The target is a ribosomal subunit interface protein from Oceanimonas, or possibly one domain of it. The site is a face of its β-sheet, together with the adjoining loops and the side of a helix.

Target sequence: MSIAITSHVIDITPAIRERIESRFEKLNRRQIALITPHVVIQKEGLNYQVEASAGLPGETLFAQAEDENLYAAINDLGQKLERQLTRYAEKPLAQRSQTAQPVAEQEEE

Starting binder, a 74-residue minibinder: QDVRLTPRERRAFRAFRAMLRSGKLGGPRPHPYFQEFFAIRDRLYRSAKTEADRELLREIKRILRRAARELDAD

Modelled complex:
């Protein structure tokens, strides 16, 4: 998966990229296409602020996390994205007509 | 309104603020408003020269932080 990473404060090392990619690989396991995923790293006072955005069919993933430790901020960001994606994945199946209406579509083909 | 914003950018600000107040951040399409905000913010990070530019950058960051809090709270 290709993730755009922008930093306003530090160089993006292979270790930083790998941590970010690892978090996004977990998201990818849900088999939901992420559109133009982008991570931005900034500094807010003494904290690193990391943020991520990605398009979803009909919605947007967007989260921010802060920590004095960059890797802790990235881990926290990943957890927030996972929760958001979980809620997204559950909405179409639990509340939308796609689950109830397309019985043939939800069938074993 | 900031004189540095194009008409399209001002429209994106108003639409995004309206989405925050209504709680509808997950619209029916990828969010061009987020992409617009990111582009404006990146431009300002590189080239903010006036107090008006810095005020705009602060406004964008505040709006995005609020959006992130709303999505995280849900």
């Amino acid at each position: 998966m290709s993730i755009a990473i922008t930093s306003h404060v530090i160089d993006i090392t292979p270790a930083i990229r790998e941590r970010i990619e690892s978090r996004f690989e977990k998201l990818n396991r849900r088999q939901i296409a992420l559109i133009t995923p982008h991570v931005v790293i900034q500094k807010e006072g003494l904290n690193y602020q990391v943020e991520a955005s990605a398009g979803l069919p009909g919605e947007t993933l967007f989260a921010q996390a802060e920590d004095e430790n960059l890797y802790a901020a990235i881990n926290d960001l990943g957890q927030k994205l996972e929760r958001q994606l979980t809620r997204y994945a559950e909405k179409p199946l639990a509340q939308r007509s796609q689950t109830a209406q397309p019985v043939a579509e939800q069938e074993e083909e | 309104q900031d004189v540095r914003l194009t008409p399209r950018e001002r429209r994106a600000f108003r639409a995004f603020r309206a989405m925050l107040r209504s709680g509808k951040l997950g619209g029916p399409r990828p969010h061009p408003y987020f992409q617009e905000f990111f582009a404006i913010r990146d431009r300002l990070y590189r080239s903010a020269k006036t107090e008006a530019d810095r005020e705009l950058l602060r406004e964008i960051k505040r709006i995005l932080r609020r959006a992130a809090r709303e999505l995280d709270a849900d």

No binding measurements enter this account, and every structure and effect is a prediction. Substitutions always refer to the binder, and each variant is compared with the baseline, the best design so far.

The first variant combines R65K and A67I in binder helix 3, where Arg65 forms salt bridges with target Glu44 and Glu66, and Ala67 rests on target Phe62. Predicted affinity is essentially unchanged, and the baseline stays. Lys65 only brushes target Gln49 and Gln64, while Ile67 keeps the Phe62 contact. The salt bridges may be dispensable, or the two changes may offset each other.

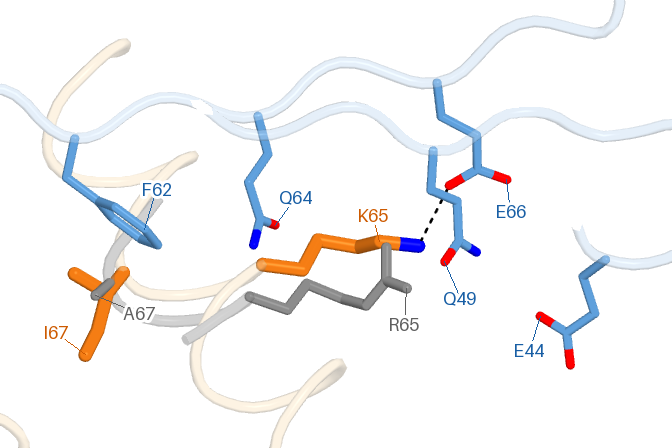
R65K and A67I near target Glu44, Phe62 and Glu66, with old side chains gray, new ones orange and target residues blue. Only one of the repeated predictions is pictured each time, with dashes for its possible hydrogen bonds; the text follows the consensus of the predictions, so the two can differ.

R29Y and D72M replace a loop arginine that grazes target Glu59 and an aspartate paired with target Lys80 and Arg83. The variant scores below the baseline. Met72 lies against Lys80, Arg83 and target Gln84 but cannot pair with their charges, a plausible cost. Tyr29 finds no lasting partner, and the binder shifts, breaking the bridge from its Arg65 to target Glu66.

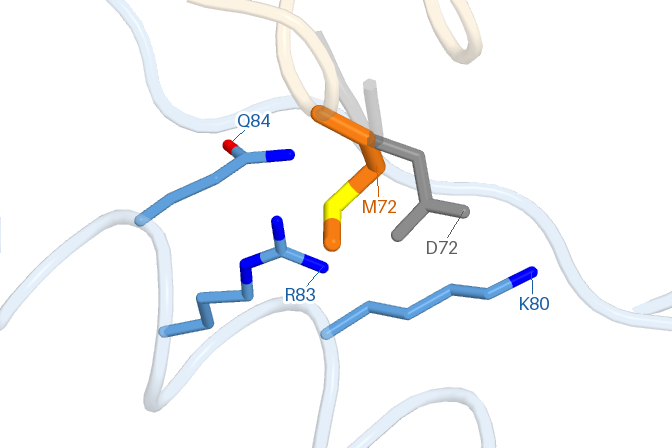
D72M beside target Lys80, Arg83 and Gln84.

Q35L and L56T alter a helix 2 glutamine in marginal contact with target Thr36 and a helix 3 leucine with no stable target contact. The predicted effect is positive, and both enter the baseline. Leu35 packs against target His38, while Thr56 stays out of the interface. In the binder loop, Gly27 gains backbone hydrogen bonds to target Thr60, and Pro28 meets target Gly58. Nonpolar packing on the histidine ring may settle the pose, although neither substitution is tested alone.

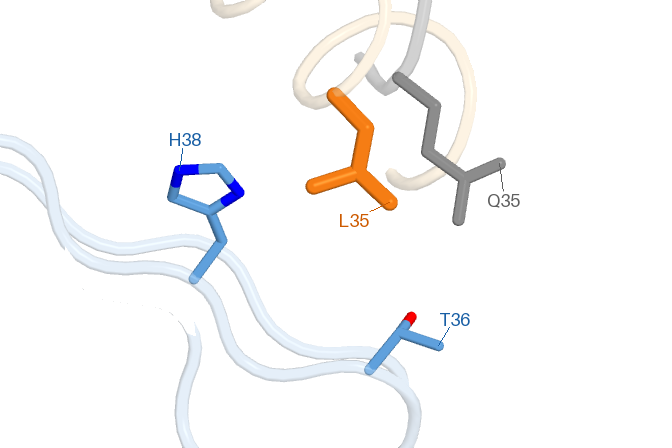
Q35L with target Thr36 and His38.

L71A and D74Q act at the binder's C-terminus. Leu71 packs on target Phe62 and hydrogen-bonds through its backbone to target Arg87, which Asp74 only skims. The pair is computed to be unfavorable. Gln74 lies against Arg87, and Ala71 keeps the backbone bond but no longer reaches Phe62. Binder Gly27 also lets go of target Thr60. Uncovering part of the aromatic ring is a likely cost.

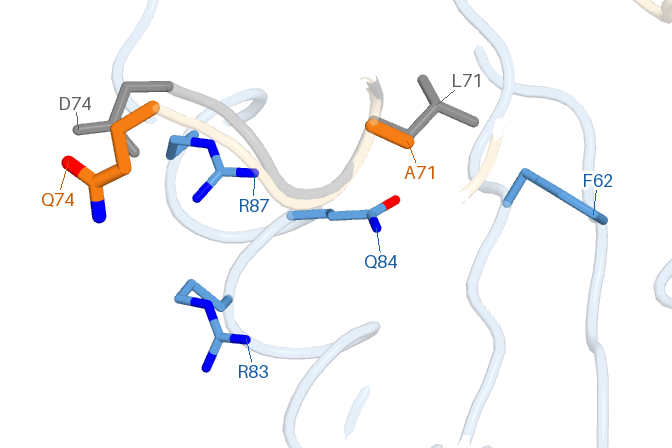
L71A and D74Q near target Phe62 and Arg87, with the old binder superposed on the new pose.

P30D, F38Y and R41H come next. Pro30 touches target Thr60, Phe38 covers target His38, Val40, Glu51, Ser53 and Phe62, and Arg41 lies on target Gln42 while pairing with Glu51. Predicted affinity decreases sharply, and no reliable complex emerges. A buried tyrosine hydroxyl or the loss of the arginine's charge could be responsible.

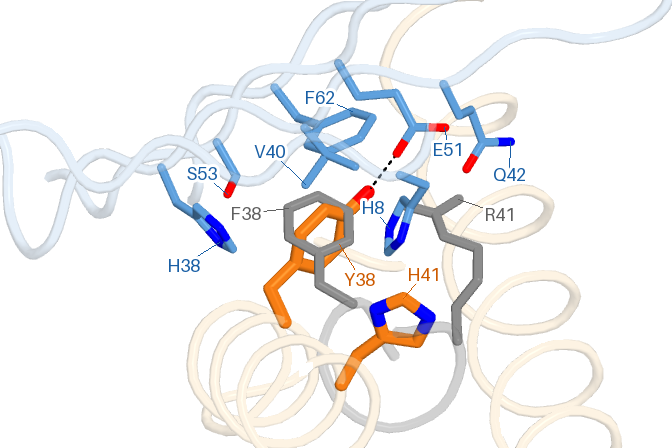
F38Y and R41H with target His38, Val40, Glu51 and Phe62.

In the variant with H31S, R41V and K61E, the replaced His31 hydrogen-bonds to the target backbone at Ile35, Thr36 and Gly55, and also to Ser53 and Thr60. Arg41 and Lys61 pair with target Glu51 and Glu44, respectively. It scores far below the baseline, with no dependable binding mode. Serine is probably too short for the histidine's network, valine is uncharged, and Glu61 would face a like charge.

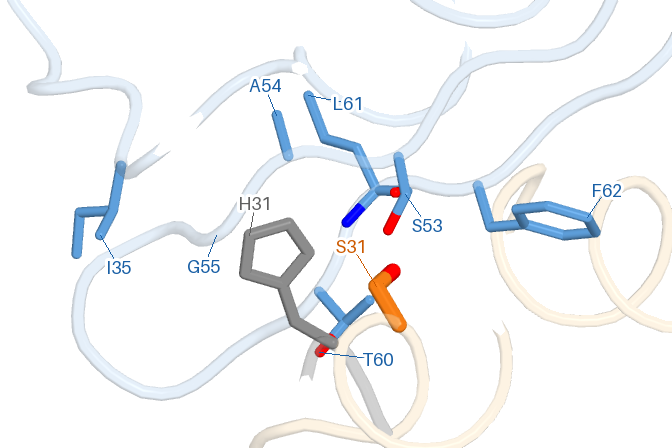
H31S near target Ile35, Ser53 and Thr60, with the variant superposed on the earlier pose.

Y45Q alone replaces a helix 2 tyrosine that leans on target His8. The substitution is expected to hurt. Gln45 makes only glancing contact with His8 and target Gln42, and binder His31 loses a hydrogen bond to target Thr36. In this setting, glutamine seems to give up ring packing without a firm contact in return.

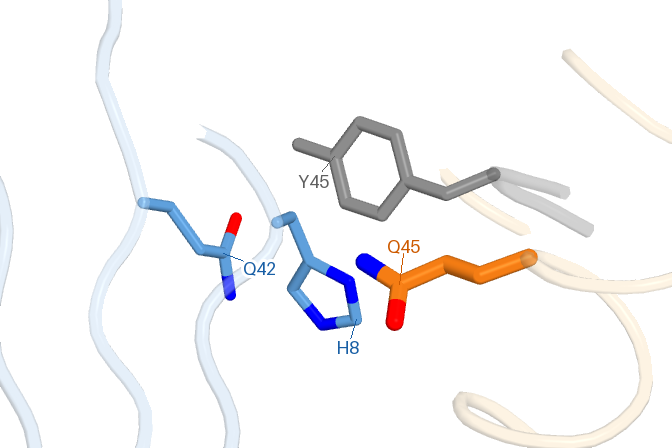
Y45Q with target His8 and Gln42.

G27A is then combined with Y45Q, changing both the tyrosine on target His8 and the loop glycine whose backbone bonds to target Glu59 and Thr60. The predicted effect is strongly negative. Ala27 has no persistent target contact, Gln45 just grazes target Gln42 and Glu44, and binder His31 loses bonds to target Ile35, Thr36 and Ser53. The drop exceeds that for Y45Q alone, which implicates the alanine.

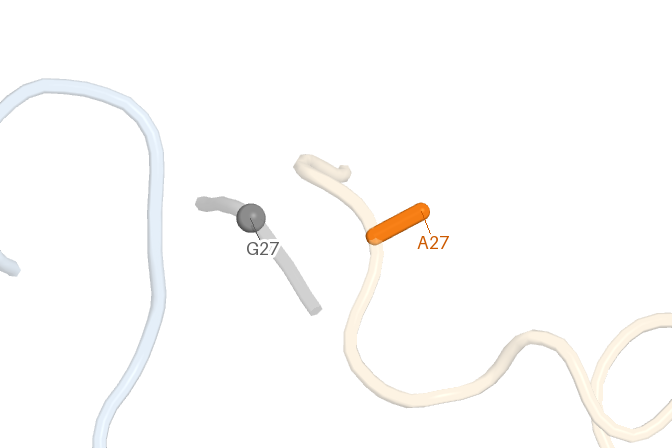
G27A, with the old binder superposed on the new pose and no target residue near enough to draw.

F34H, F38T and D42R all fall in helix 2. Phe34 lies on target Ser53, Thr60 and Phe62, Phe38 covers the neighboring sheet surface, and Asp42 hydrogen-bonds to target His8. The combination is computed to be highly unfavorable, and the binder cannot be placed with confidence. More polar replacements for both phenylalanines probably dismantle the hydrophobic center of the interface.

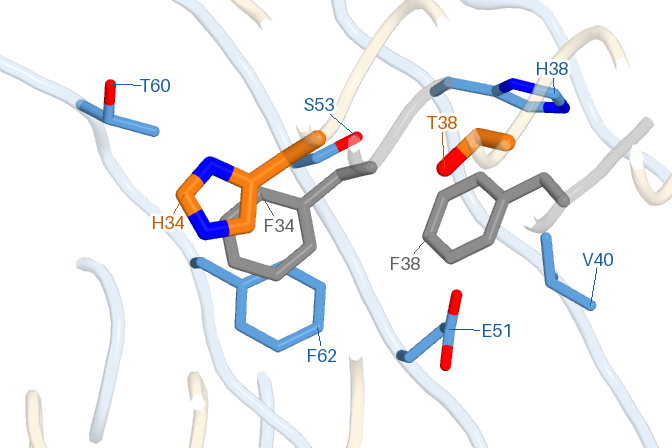
F38T and F34H with target His38, Val40, Thr60 and Phe62.

G27Y, K61L and D72L replace the glycine bonded to target Glu59 and Thr60, the lysine paired with target Glu44, and the aspartate against target Lys80. Predicted affinity falls steeply, leaving no trustworthy pose. Tyrosine may not fit the close approach of the loop, and neither leucine can complement a target charge.

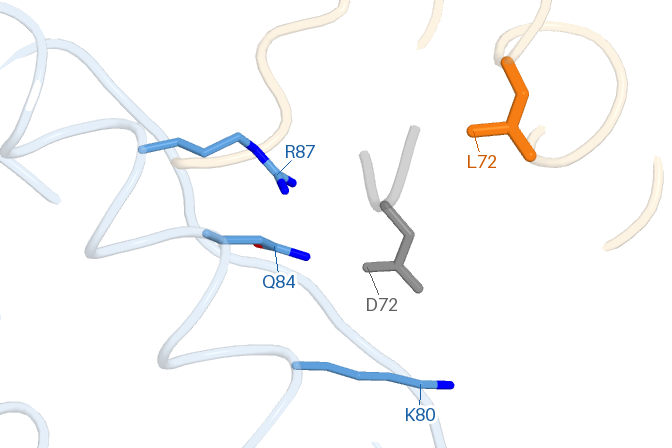
D72L near target Lys80, Gln84 and Arg87, with the variant superposed on the earlier pose.

G27H, F34M and L71V alter the same glycine, along with two side chains that cover target Phe62. The variant scores well below the baseline. His27 makes only weak contacts, and Met34 keeps target Thr60 and Phe62 but loses Ser53. Val71 trades Phe62 for target Gln84, and binder His31 loses part of its network. A displaced loop and thinner packing may both contribute.

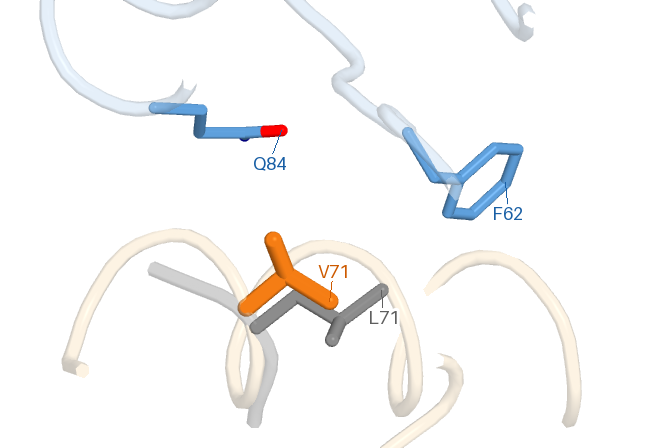
L71V with target Phe62 and Gln84.

P28Y, F34Y and L35I change the proline on target Gly58, the phenylalanine over target Ser53, Thr60 and Phe62, and the leucine on target His38. Together they are expected to hurt greatly, and the placement becomes uncertain. Two of the changes are chemically mild, but an added hydroxyl or a β-branch could disturb close packing, and losing proline could loosen the loop.

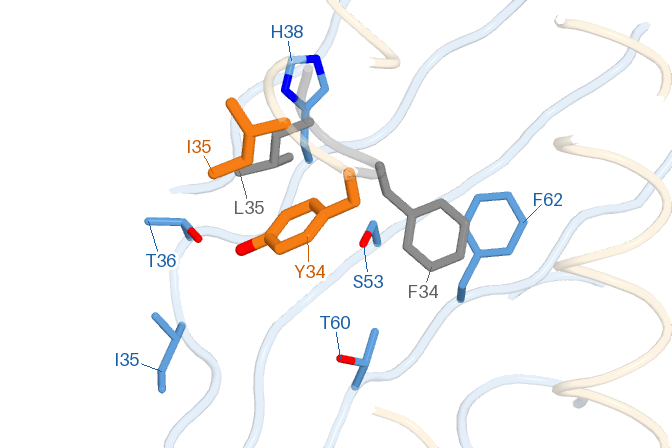
F34Y and L35I near target His38, Thr60 and Phe62, with the variant superposed on the earlier pose.

G27A by itself adds a methyl group where the binder backbone bonds to target Glu59 and Thr60. Predicted affinity decreases. Ala27 merely skims target Gly58 and Glu59, binder Pro28 leaves Gly58, and binder His31 loses bonds to target Ile35 and Thr36. The loop probably needs glycine's small size or backbone freedom, consistent with the poor showing of every variant that replaces it.

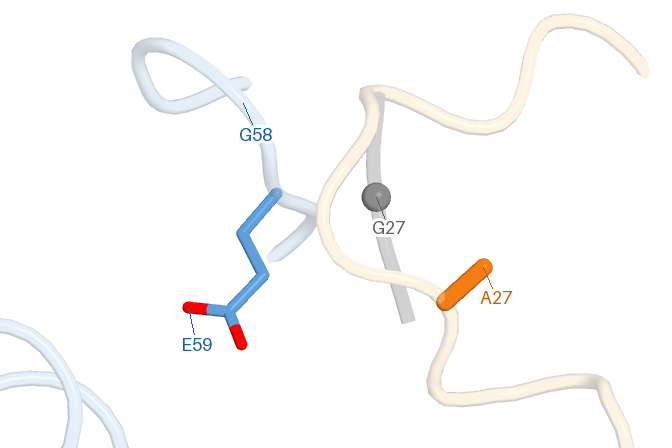
G27A with target Gly58 and Glu59.

H31E, R41H and A68I replace the extensively hydrogen-bonded histidine, the arginine paired with target Glu51, and an alanine against target Phe62 and Gln64. The predicted effect is large and negative, with no well-defined complex. Glutamate cannot donate hydrogen bonds to backbone carbonyls as histidine can, though a lost salt bridge or crowding by isoleucine might matter as much.

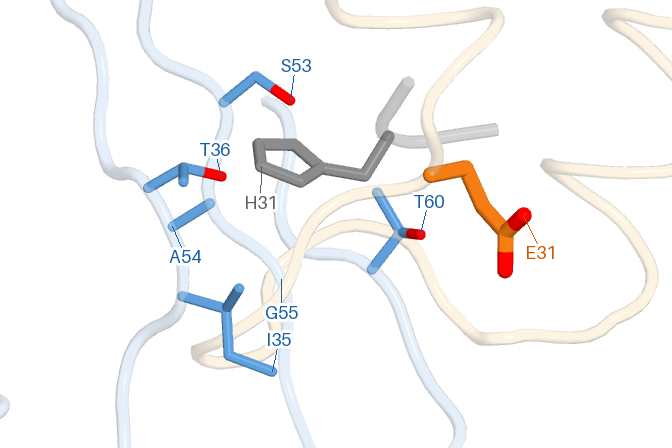
H31E near target Ile35, Thr36 and Ser53, with the variant superposed on the earlier pose.

P30A, R54Q and L64F affect the proline on target Thr60, an arginine with no regular target contact, and a leucine on target Phe62. This variant scores above the baseline and replaces it. Ala30 and Phe64 keep their predecessors' partners, and Gln54 remains out of contact. Binder Gly26 takes over from Gly27 the backbone-to-backbone bond with Thr60, and binder His31 gains a bond to the backbone of target Ala54. Aromatic packing on Phe62 or a relaxed start to helix 2 could explain the gain, but the contributions are not separated.

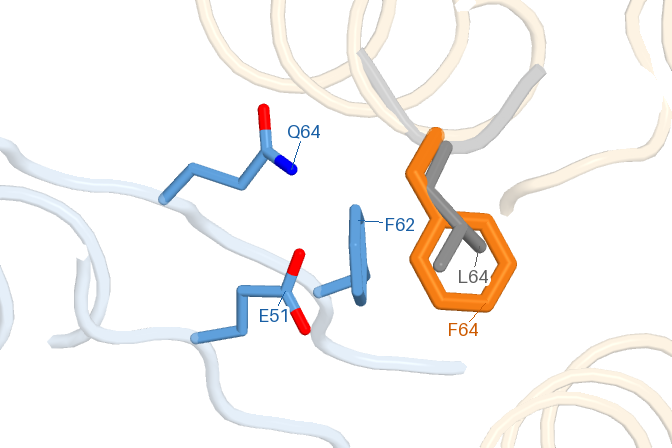
L64F with target Glu51, Phe62 and Gln64.

H31Y, F38W and F64T change the histidine lodged by target Ser53 and Gly55, along with two phenylalanines on target Phe62. The set is computed to be very unfavorable and yields no credible pose. The larger rings may overfill their sites, while threonine would cover less of Phe62.

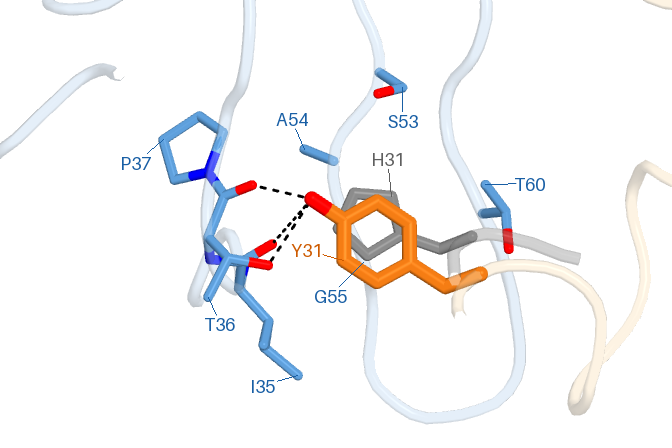
H31Y near target Ile35, Thr36, Ser53 and Gly55.

Y45Q is applied to the current baseline, in which Tyr45 packs on target His8 and hydrogen-bonds to its backbone. Predicted affinity increases, and the substitution is kept. Gln45 holds on to His8 and forms a hydrogen bond with target Gln42. The same change was unfavorable earlier, so the intervening substitutions may have positioned helix 2 to let the amide reach its partner.

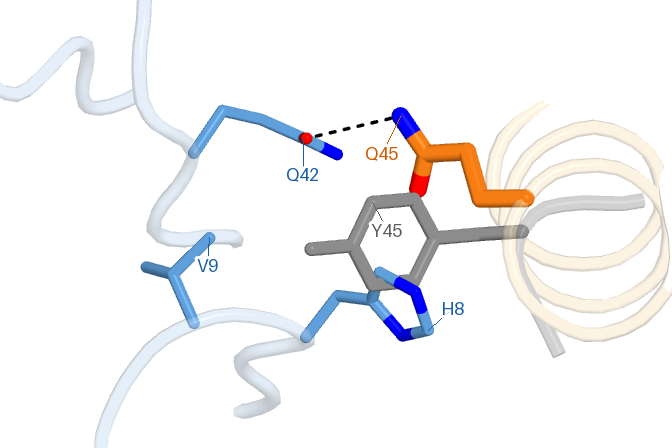
Y45Q with target His8, Val9 and Gln42.

D74Q replaces the terminal aspartate, which rests on target Arg87. The predicted effect is neutral, and the baseline is retained. Gln74 keeps that contact and adds a backbone hydrogen bond, while binder Arg41 slips off target Gln42. The terminal charge appears unimportant, which suggests that L71A caused the earlier loss when the two were paired.

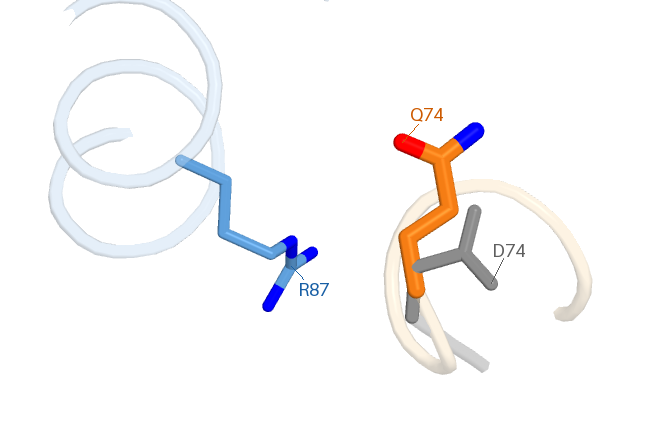
D74Q with target Arg87.

The best design carries P30A, Q35L, Y45Q, R54Q, L56T and L64F. It scores far above the starting binder, and its interface is predicted with confidence.

Final binder sequence: QDVRLTPRERRAFRAFRAMLRSGKLGGPRAHPYFLEFFAIRDRLQRSAKTEADQETLREIKRIFRRAARELDAD

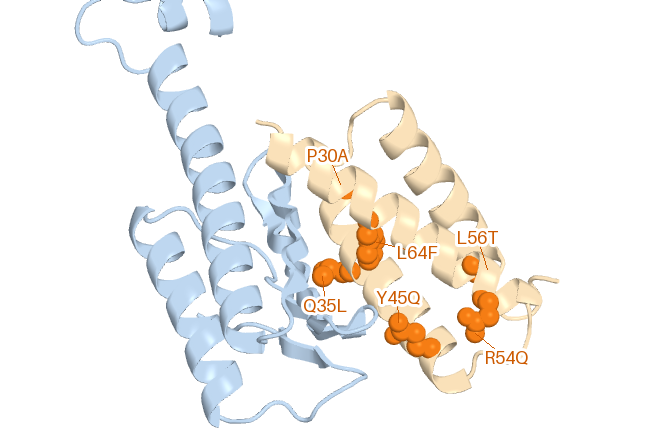
The final complex, with the target pale blue, the binder pale orange and side chains that differ from the start as orange spheres.

The predictions favor a binder that surrounds target Phe62 and covers the adjacent sheet with nonpolar side chains: phenylalanines at binder positions 34, 38 and 64, leucines at 35 and 71, and alanine at 68. Alongside this patch, they favor histidine at 31, hydrogen-bonding around target Thr36 and Ser53, and glycine at 27, letting the loop backbone meet target Thr60. At the rim, the preferred design pairs binder Arg41 with target Glu51, binder Lys61 with target Glu44, and binder Asp72 with target Lys80. Glutamine at binder position 45 is favored only where it can reach target Gln42, while positions 65, 67 and 74 appear more tolerant.

The predictions argue against a side chain at binder position 27, a shorter one at 71, replacing His31, making the central phenylalanines more polar or bulkier, and removing the complementary charges at 41, 61 and 72. Of these cautions, only the one for position 27 rests on an isolated substitution, and the rest are inferred from combined changes.